The site addressed here, on a putative gamma-glutamylcyclotransferase from Chlorellaceae, posed a problem of mixed chemistry. Its helices set aromatic and methionine side chains beside charged ones, while its loops offered glutamines, glutamates and backbone polar groups. A binder had to cover nonpolar surface without leaving the neighbouring polar groups buried and unpaired.

Target sequence: MVVLPSRSGIDLGSERLRHRFTIGWALMTDIFVYGTLQYPEVLRALIGRVPDLTPATLTGYRRYCVSQQVFPAIIPGEADDSVKGYTLYGLNAHEVKVMDEFESEEYVKTAGAVLNAETGRPESVLYYVWHPSLESQLERRSWSPEAFREQHLQAYTKMCIEFAAELRSRAQW

Starting binder, a 113-residue nanobody (VHH): QVQLQESGGGLVQPGGSLRLSCAASGTILLNSYMGWYRQAPGKERELVASIIKKNVTKYAESVEGRFTISRDNVKNTLYLQMNSLKPEDTAMYYCRDEFFDSWGQGTQVTVSS

All structures were computed, and every outcome was a prediction drawn from a modelled interface rather than a measurement. Numbering ran sequentially along each chain and followed no antibody scheme. Each variant was made by substitution in the incumbent, the best binder design up to that point.

## Variant 1: T27H

T27H replaced a CDR1 threonine whose backbone hydrogen-bonded to target Q68. Predicted engagement with the target remained about steady, and the starting design was kept. H27 made no stable contact, binder I28 came to rest against target Q68, and binder K54 stopped packing against target E105. These small changes may have offset one another.

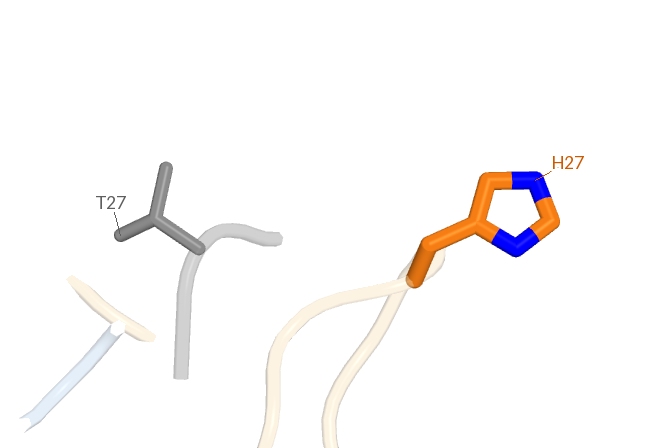
T27H with the old binder laid onto the new pose, the old side chain gray and the new orange; target residues, otherwise blue, were too distant to draw. Here and below, any dashes link polar atoms that lie close in one sampled model; the text goes by what most predictions agree on, which may be fewer bonds.

## Variant 2: L30T/F99K

L30T/F99K changed a CDR1 leucine with no stable contact and a CDR3 phenylalanine that lay against target V70, A155 and Y156. The pair was a predicted loss for binding and was discarded. No reliable pose emerged. A lysine charge in that nonpolar patch was a plausible cost, although its effect could not be separated from that of L30T.

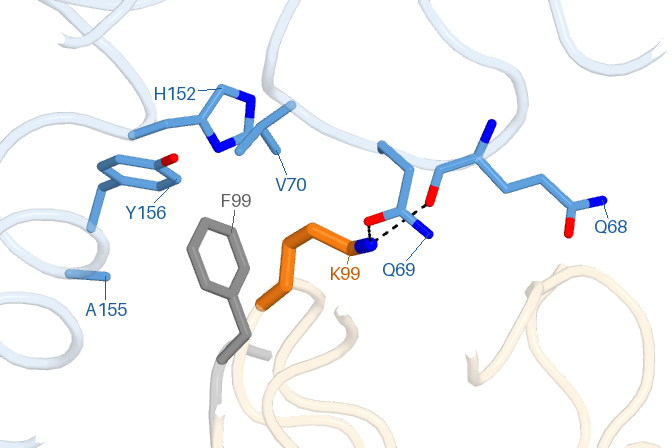
F99K with target Q68, Q69, V70, H152, A155 and Y156.

## Variant 3: T27Y/I52K

T27Y/I52K altered the threonine bonded through its backbone to target Q68 and a CDR2 isoleucine resting on target M159, E162 and F163. The expected effect was much weaker binding, so the incumbent stood. The variant could not be placed with confidence. Lysine may have suited the methionine and phenylalanine poorly despite the nearby glutamate, but the tyrosine could also have contributed.

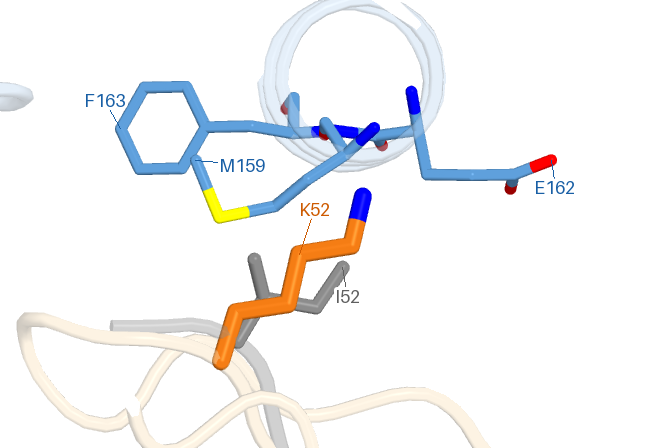
I52K laid onto the earlier design's pose, with target M159, E162 and F163.

## Variant 4: F99I/F100R

F99I/F100R replaced adjacent CDR3 phenylalanines, the first touching target V70, A155 and Y156 and the second lacking a steady partner. Predicted association was strongly favored over that of the starting design, and this variant became the incumbent. I99 kept the earlier contacts and added target H152 and M159. R100 hydrogen-bonded to the backbone of target Q68 and Q69 and lay against Q69, while binder K54 lost its packing with target E105. A better-fitting branched side chain and a new hydrogen-bond donor could each have helped.

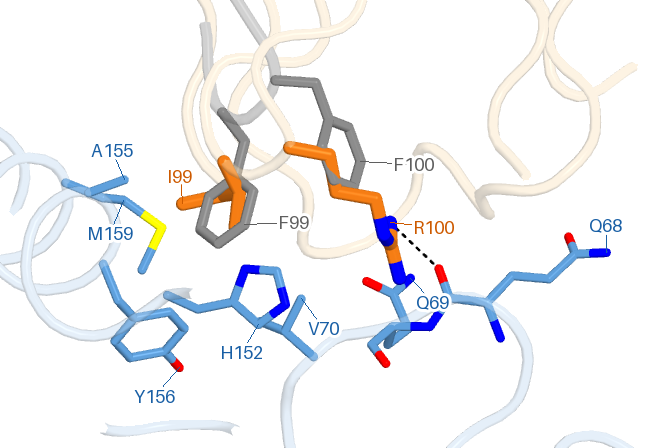
F99I/F100R with target Q68, Q69, V70, H152, A155, Y156 and M159.

## Variant 5: T27P/K58Y

T27P/K58Y changed the threonine whose backbone bonded to target Q68 and a CDR2 lysine salt-bridged to target E162. The modelled complex was greatly destabilized, and neither substitution was kept. No dependable pose was obtained. Proline restricts the backbone and lacks an amide hydrogen, and tyrosine cannot replace a positive charge, so either might have been responsible.

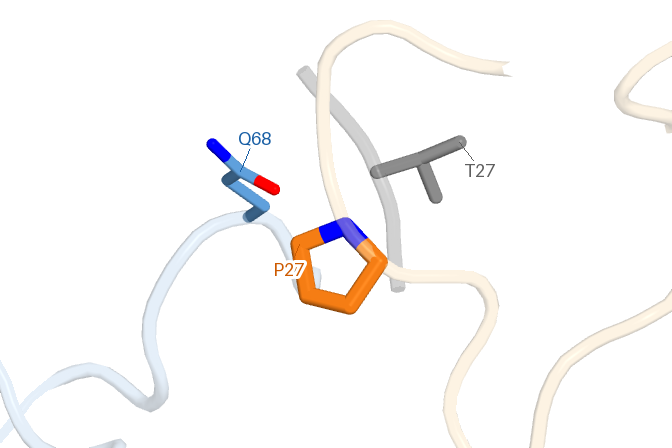
T27P laid onto the earlier design's pose, with target Q68.

## Variant 6: V56L

V56L lengthened a CDR2 side chain that contacted target F163 and E166. Engagement was predicted to fade, and the incumbent was retained. Leucine touched the same residues, while binder I99 lost contact with target M159. The added bulk may have shifted the binder in this background without reaching a new partner.

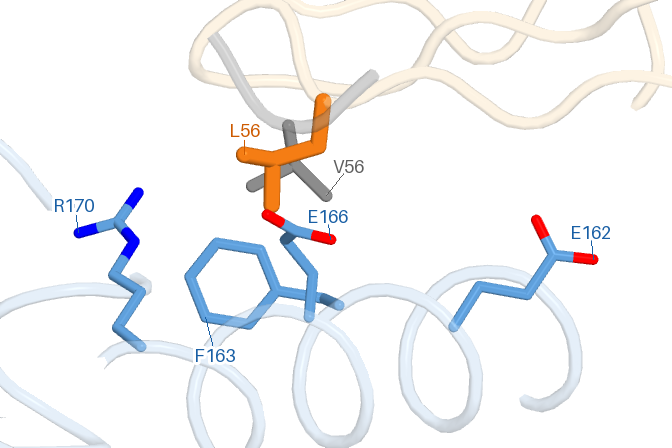
V56L with target E162, F163, E166 and R170.

## Variant 7: N31I

N31I replaced a CDR1 asparagine lying against target F71 and E106. It was a large predicted loss for binding and was set aside. I31 only grazed target Q69. Binder T27 gained packing against target Q68, but binder I99 lost target M159. With these neighbours, the loop apparently failed to seat isoleucine where asparagine had been.

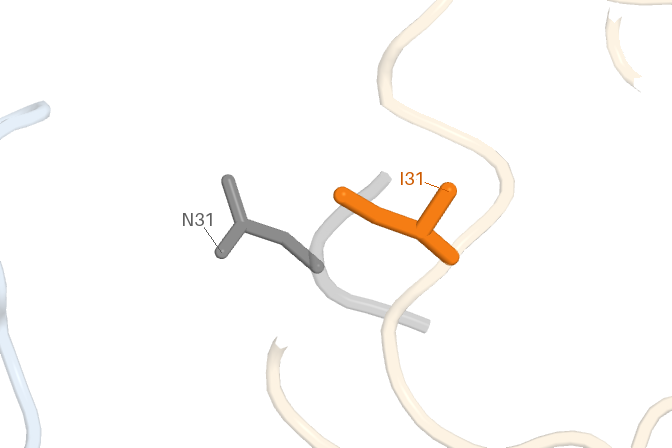
N31I with the old binder laid onto the new pose and no target residue near enough to draw.

## Variant 8: I28S/V56L

I28S/V56L changed a CDR1 isoleucine that touched target Q68 and bonded through its backbone to Q69, together with the valine on target F163 and E166. Computed association was favored over the incumbent's, and both substitutions were carried forward.

S28 formed a backbone-to-backbone hydrogen bond with target Q68 and also bonded to Q69, while L56 extended its reach to target L167 and R170. Binder K53 and K58 gained packing against target M159 and E166, respectively. Against this, binder I99 lost target H152 and A155, and binder R96 approached the like-charged target K158. Because V56L alone had been unfavorable, the serine appeared to make the difference, perhaps by fitting more closely against the glutamine loop.

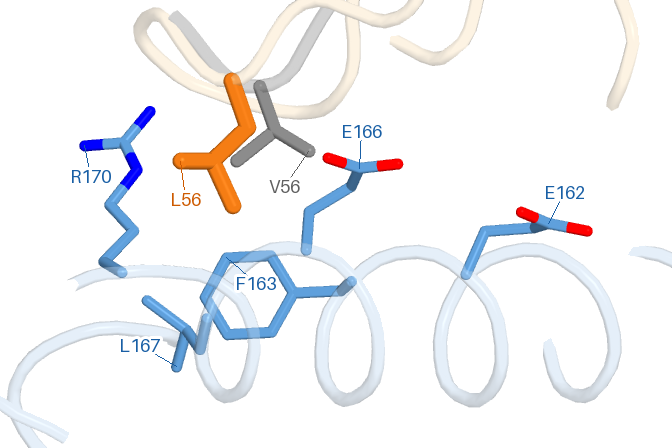
V56L with target E162, F163, E166, L167 and R170.

## Variant 9: K58A/R100I

K58A/R100I removed a lysine that paired with target E162 and touched E166, and an arginine bonded to the backbone of target Q68. The expected effect was weaker binding, and the incumbent stayed. A58 scarcely reached target E166, I100 only brushed target V70 and H152, and binder L56 lost target L167. Neither new side chain could supply the former polar interactions, which probably explained the decline.

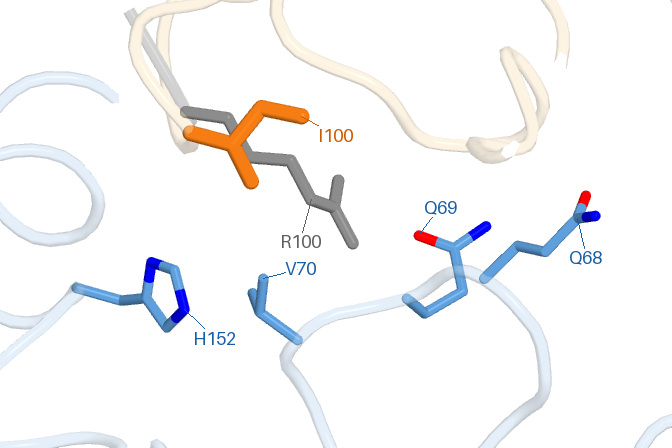
R100I with target Q68, Q69, V70 and H152.

## Variant 10: Y33F/K53L

Y33F/K53L altered a CDR1 tyrosine on target M159 and E162, and a CDR2 lysine that bonded to the backbone of target F102 while lying against F102, M159 and F163. When modelled, the complex was greatly destabilized, and the pair was rejected.

L53 preserved the packing but not the hydrogen bond, and F33 kept only target M159. Binder L56 lost target L167 and R170, and binder K58 lost target E166, although binder K54 gained target S104. The polar tip of one or both original side chains seemed to matter.

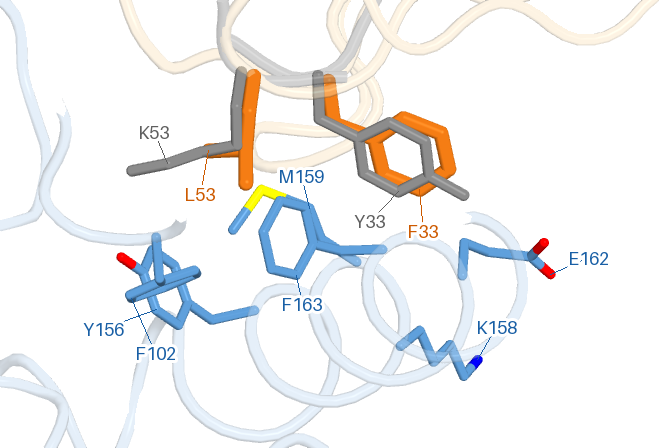
Y33F/K53L with target F102, Y156, K158, M159, E162 and F163.

## Variant 11: I99V

I99V shortened the CDR3 side chain resting on target V70, Y156 and M159. Predicted engagement weakened, so isoleucine was retained. Valine reached the same partners, binder R100 gained target V70, and binder L56 lost target L167. The contacts offered little explanation, though valine may have filled the patch less completely.

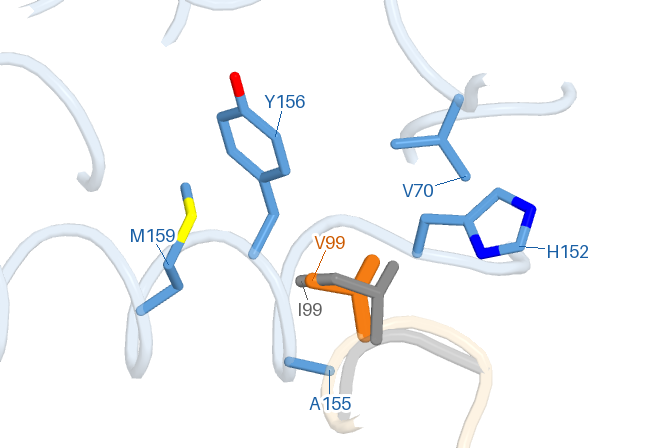
I99V with target V70, H152, A155, Y156 and M159.

## Variant 12: T27Q/L30H

T27Q/L30H changed a threonine that by then only skimmed target Q68 and a leucine whose backbone bonded to target Q69. The pair counted as a loss in predicted binding and was dropped. Q27 remained marginal, whereas H30 kept the backbone bond and added packing and a hydrogen bond with target E106. Binder I99 regained target H152 and A155, but binder S28 lost its bond to target Q69 and binder L56 lost target L167. This mixed exchange did not clearly explain the result.

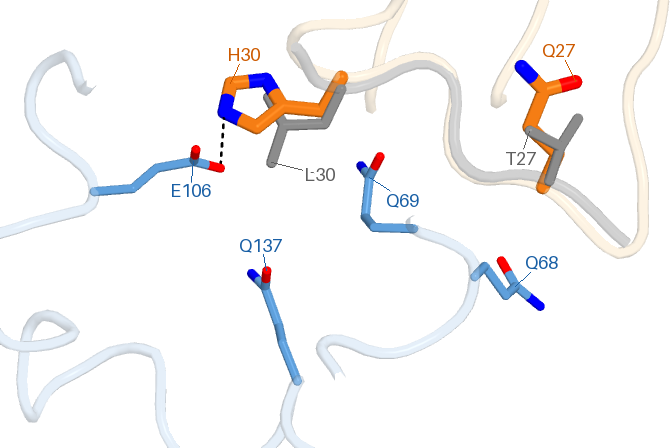
T27Q/L30H with target Q68, Q69, E106 and Q137.

## Variant 13: E98M

E98M replaced a CDR3 glutamate in glancing contact with target A155. The predicted effect was stronger binding, and the variant became the incumbent. Methionine was equally peripheral, and binder L56 lost target L167, but binder R96 no longer sat close to target K158. Relief of that repulsion, or a lower cost of shedding water at the interface edge, may have accounted for the gain.

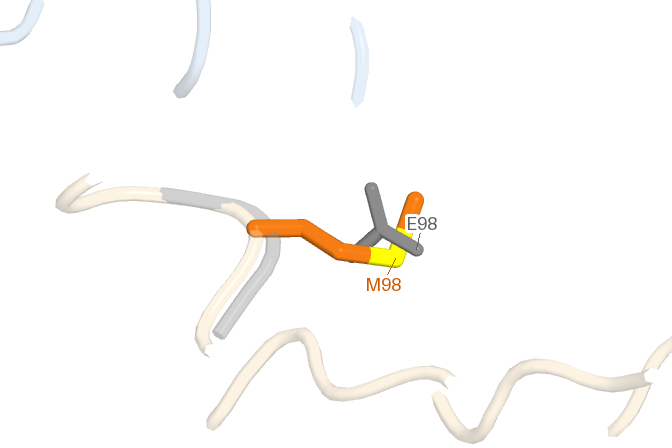
E98M, with no target residue near enough to draw.

## Variant 14: L30Y/N31I

L30Y/N31I changed the leucine bonded through its backbone to target Q69 and the asparagine that touched target F71 and hydrogen-bonded to E106. Modelled association was favored over the incumbent's, and both substitutions were adopted.

Y30 lay against target E106 and hydrogen-bonded to it, while I31 contacted target F71 and E106 and took over the backbone bond to Q69. Binder Y33 gained packing with target K158 and E162 and a hydrogen bond to the latter. Binder K58 lost its salt bridge to that glutamate, and binder L56 lost target E166. Tyrosine may have assumed the asparagine's polar role, making room for an isoleucine that had fared badly alone. Other positions had also changed since variant 7, however, so this was not established.

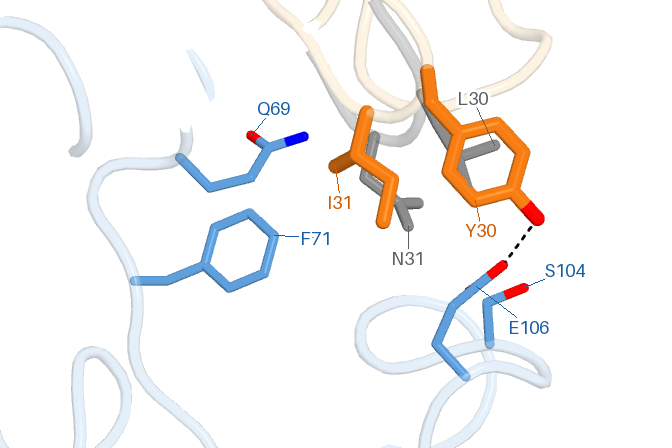
L30Y/N31I with target Q69, F71, S104 and E106.

## Variant 15: I52V

I52V trimmed the CDR2 isoleucine lying against target E162 and F163. The modelled complex was greatly destabilized, and isoleucine stayed. Valine kept both partners and added target M159, and binder L56 regained target E166. The contacts thus left the loss unexplained, although touching more residues need not mean fitting them more tightly.

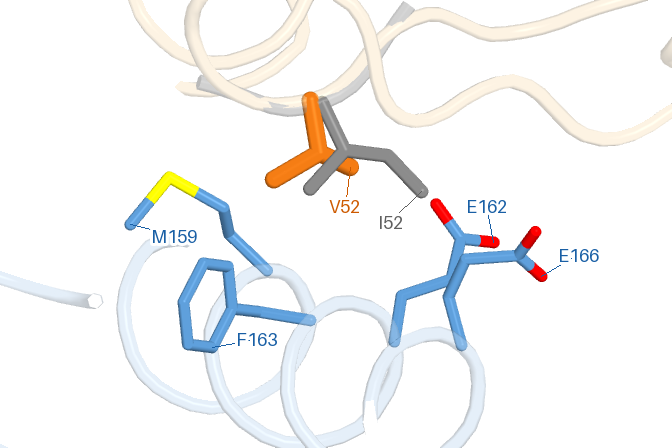
I52V with target M159, E162, F163 and E166.

## Variant 16: K54S/I99W

K54S/I99W replaced a CDR2 lysine that hydrogen-bonded to target S104 and formed salt bridges with E105 and E106, and the isoleucine then contacting target V70, H152, A155, Y156 and M159. Predicted engagement fell sharply, leaving the incumbent in place. No trustworthy pose resulted. Lost charge pairing and crowding by the indole ring were both plausible causes.

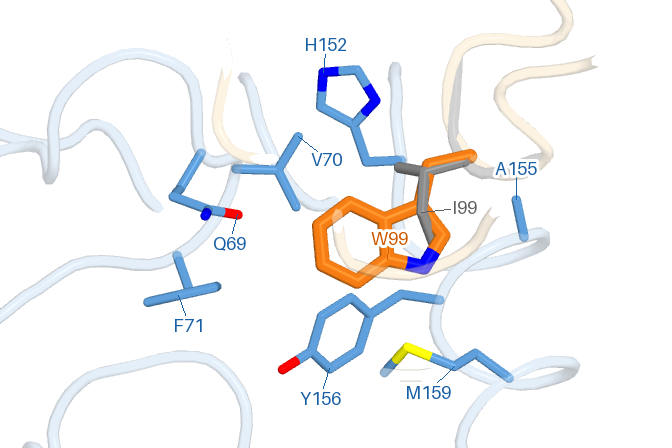
I99W laid onto the earlier design's pose, with target Q69, V70, F71, H152, A155, Y156 and M159.

## Variant 17: G26L/Y33S

G26L/Y33S changed a CDR1 glycine that grazed target Q68 and the tyrosine that covered target K158, M159 and E162 and bonded to the glutamate. The pair was a heavy predicted loss for binding and was discarded. L26 stayed peripheral, and S33 hardly reached target M159. Binder I31 lost its bond to target Q69, and binder K54 lost its bond to target S104 and its packing with E106. Binder I52 and L56 gained target M159 and E166, respectively. Removal of the aromatic ring was the likelier cause, though it was not tested alone.

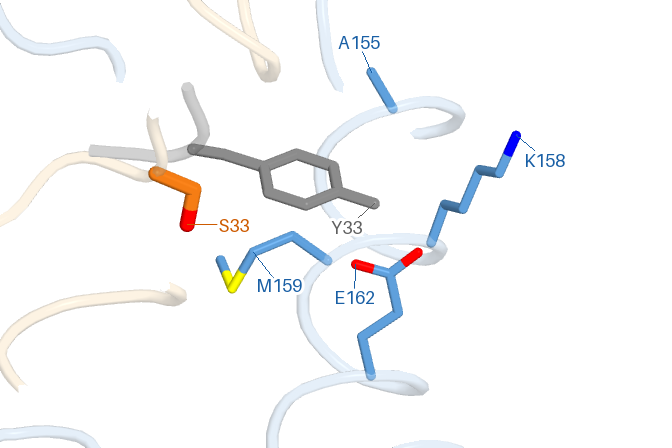
Y33S with target A155, K158, M159 and E162.

## Variant 18: Y33W/I99F

Y33W/I99F enlarged the tyrosine on target K158, M159 and E162 and the isoleucine in the patch around target V70 and Y156. The expected effect was much weaker binding, and the incumbent was kept. W33 retained the packing without the hydrogen bond to target E162, and F99 missed target H152 and M159. Binder S28 and R100 lost their bonds to target Q68, as did binder K54 to target S104. One or both larger rings may have displaced the surrounding loops.

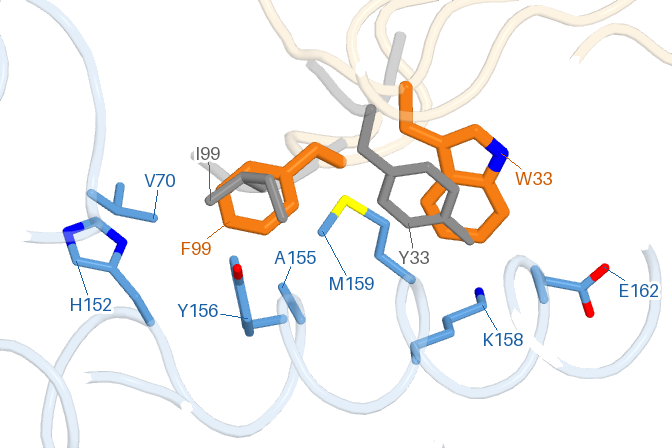
Y33W/I99F with target V70, H152, A155, Y156, K158, M159 and E162.

## The resulting design

The best design overall was variant 14, carrying I28S/L30Y/N31I/V56L/E98M/F99I/F100R. Its interface was modelled with confidence, and its predicted binding was far better than that of the starting nanobody.

Final sequence: QVQLQESGGGLVQPGGSLRLSCAASGTSLYISYMGWYRQAPGKERELVASIIKKNLTKYAESVEGRFTISRDNVKNTLYLQMNSLKPEDTAMYYCRDMIRDSWGQGTQVTVSS

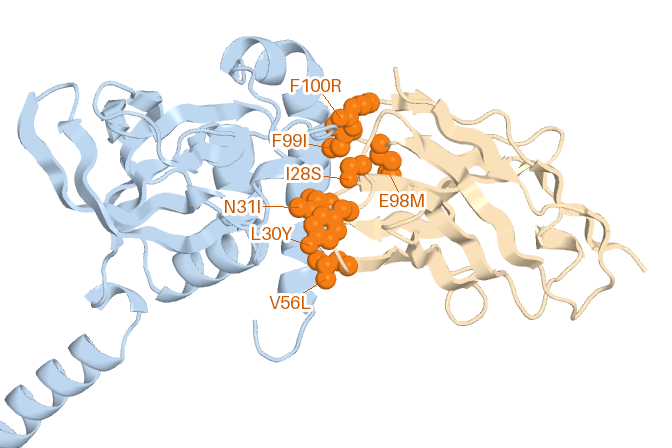
The whole final complex, with the target pale blue, the binder pale orange and side chains that differ from the start as orange spheres.

At the nonpolar centre, the predictions favored isoleucine at binder position 52, against target E162 and F163, and at position 99, between target V70 and the helical surface from H152 to M159. Valine was disfavored at both. Variants with lysine at either position, or with an aromatic ring replacing I99, also fared poorly, though each carried a second substitution.

Around that centre, the predictions favored side chains combining packing with a polar bond: binder Y33 with target E162, binder Y30 with target E106, binder K53 with the backbone of target F102, and binder K54 with the acidic target loop from S104 to E106. Target Q68 and Q69 were best served by a small polar serine at binder position 28 and a long hydrogen-bond donor, arginine, at 100. Methionine was preferred to glutamate at peripheral binder position 98. Binder I31 on target F71 and binder L56 on target F163 were favored only in combination with other substitutions. Overall, the predictions favored preserving the close aliphatic fit, and avoiding changes that shrank or crowded it or stripped the polar tips from its neighbours.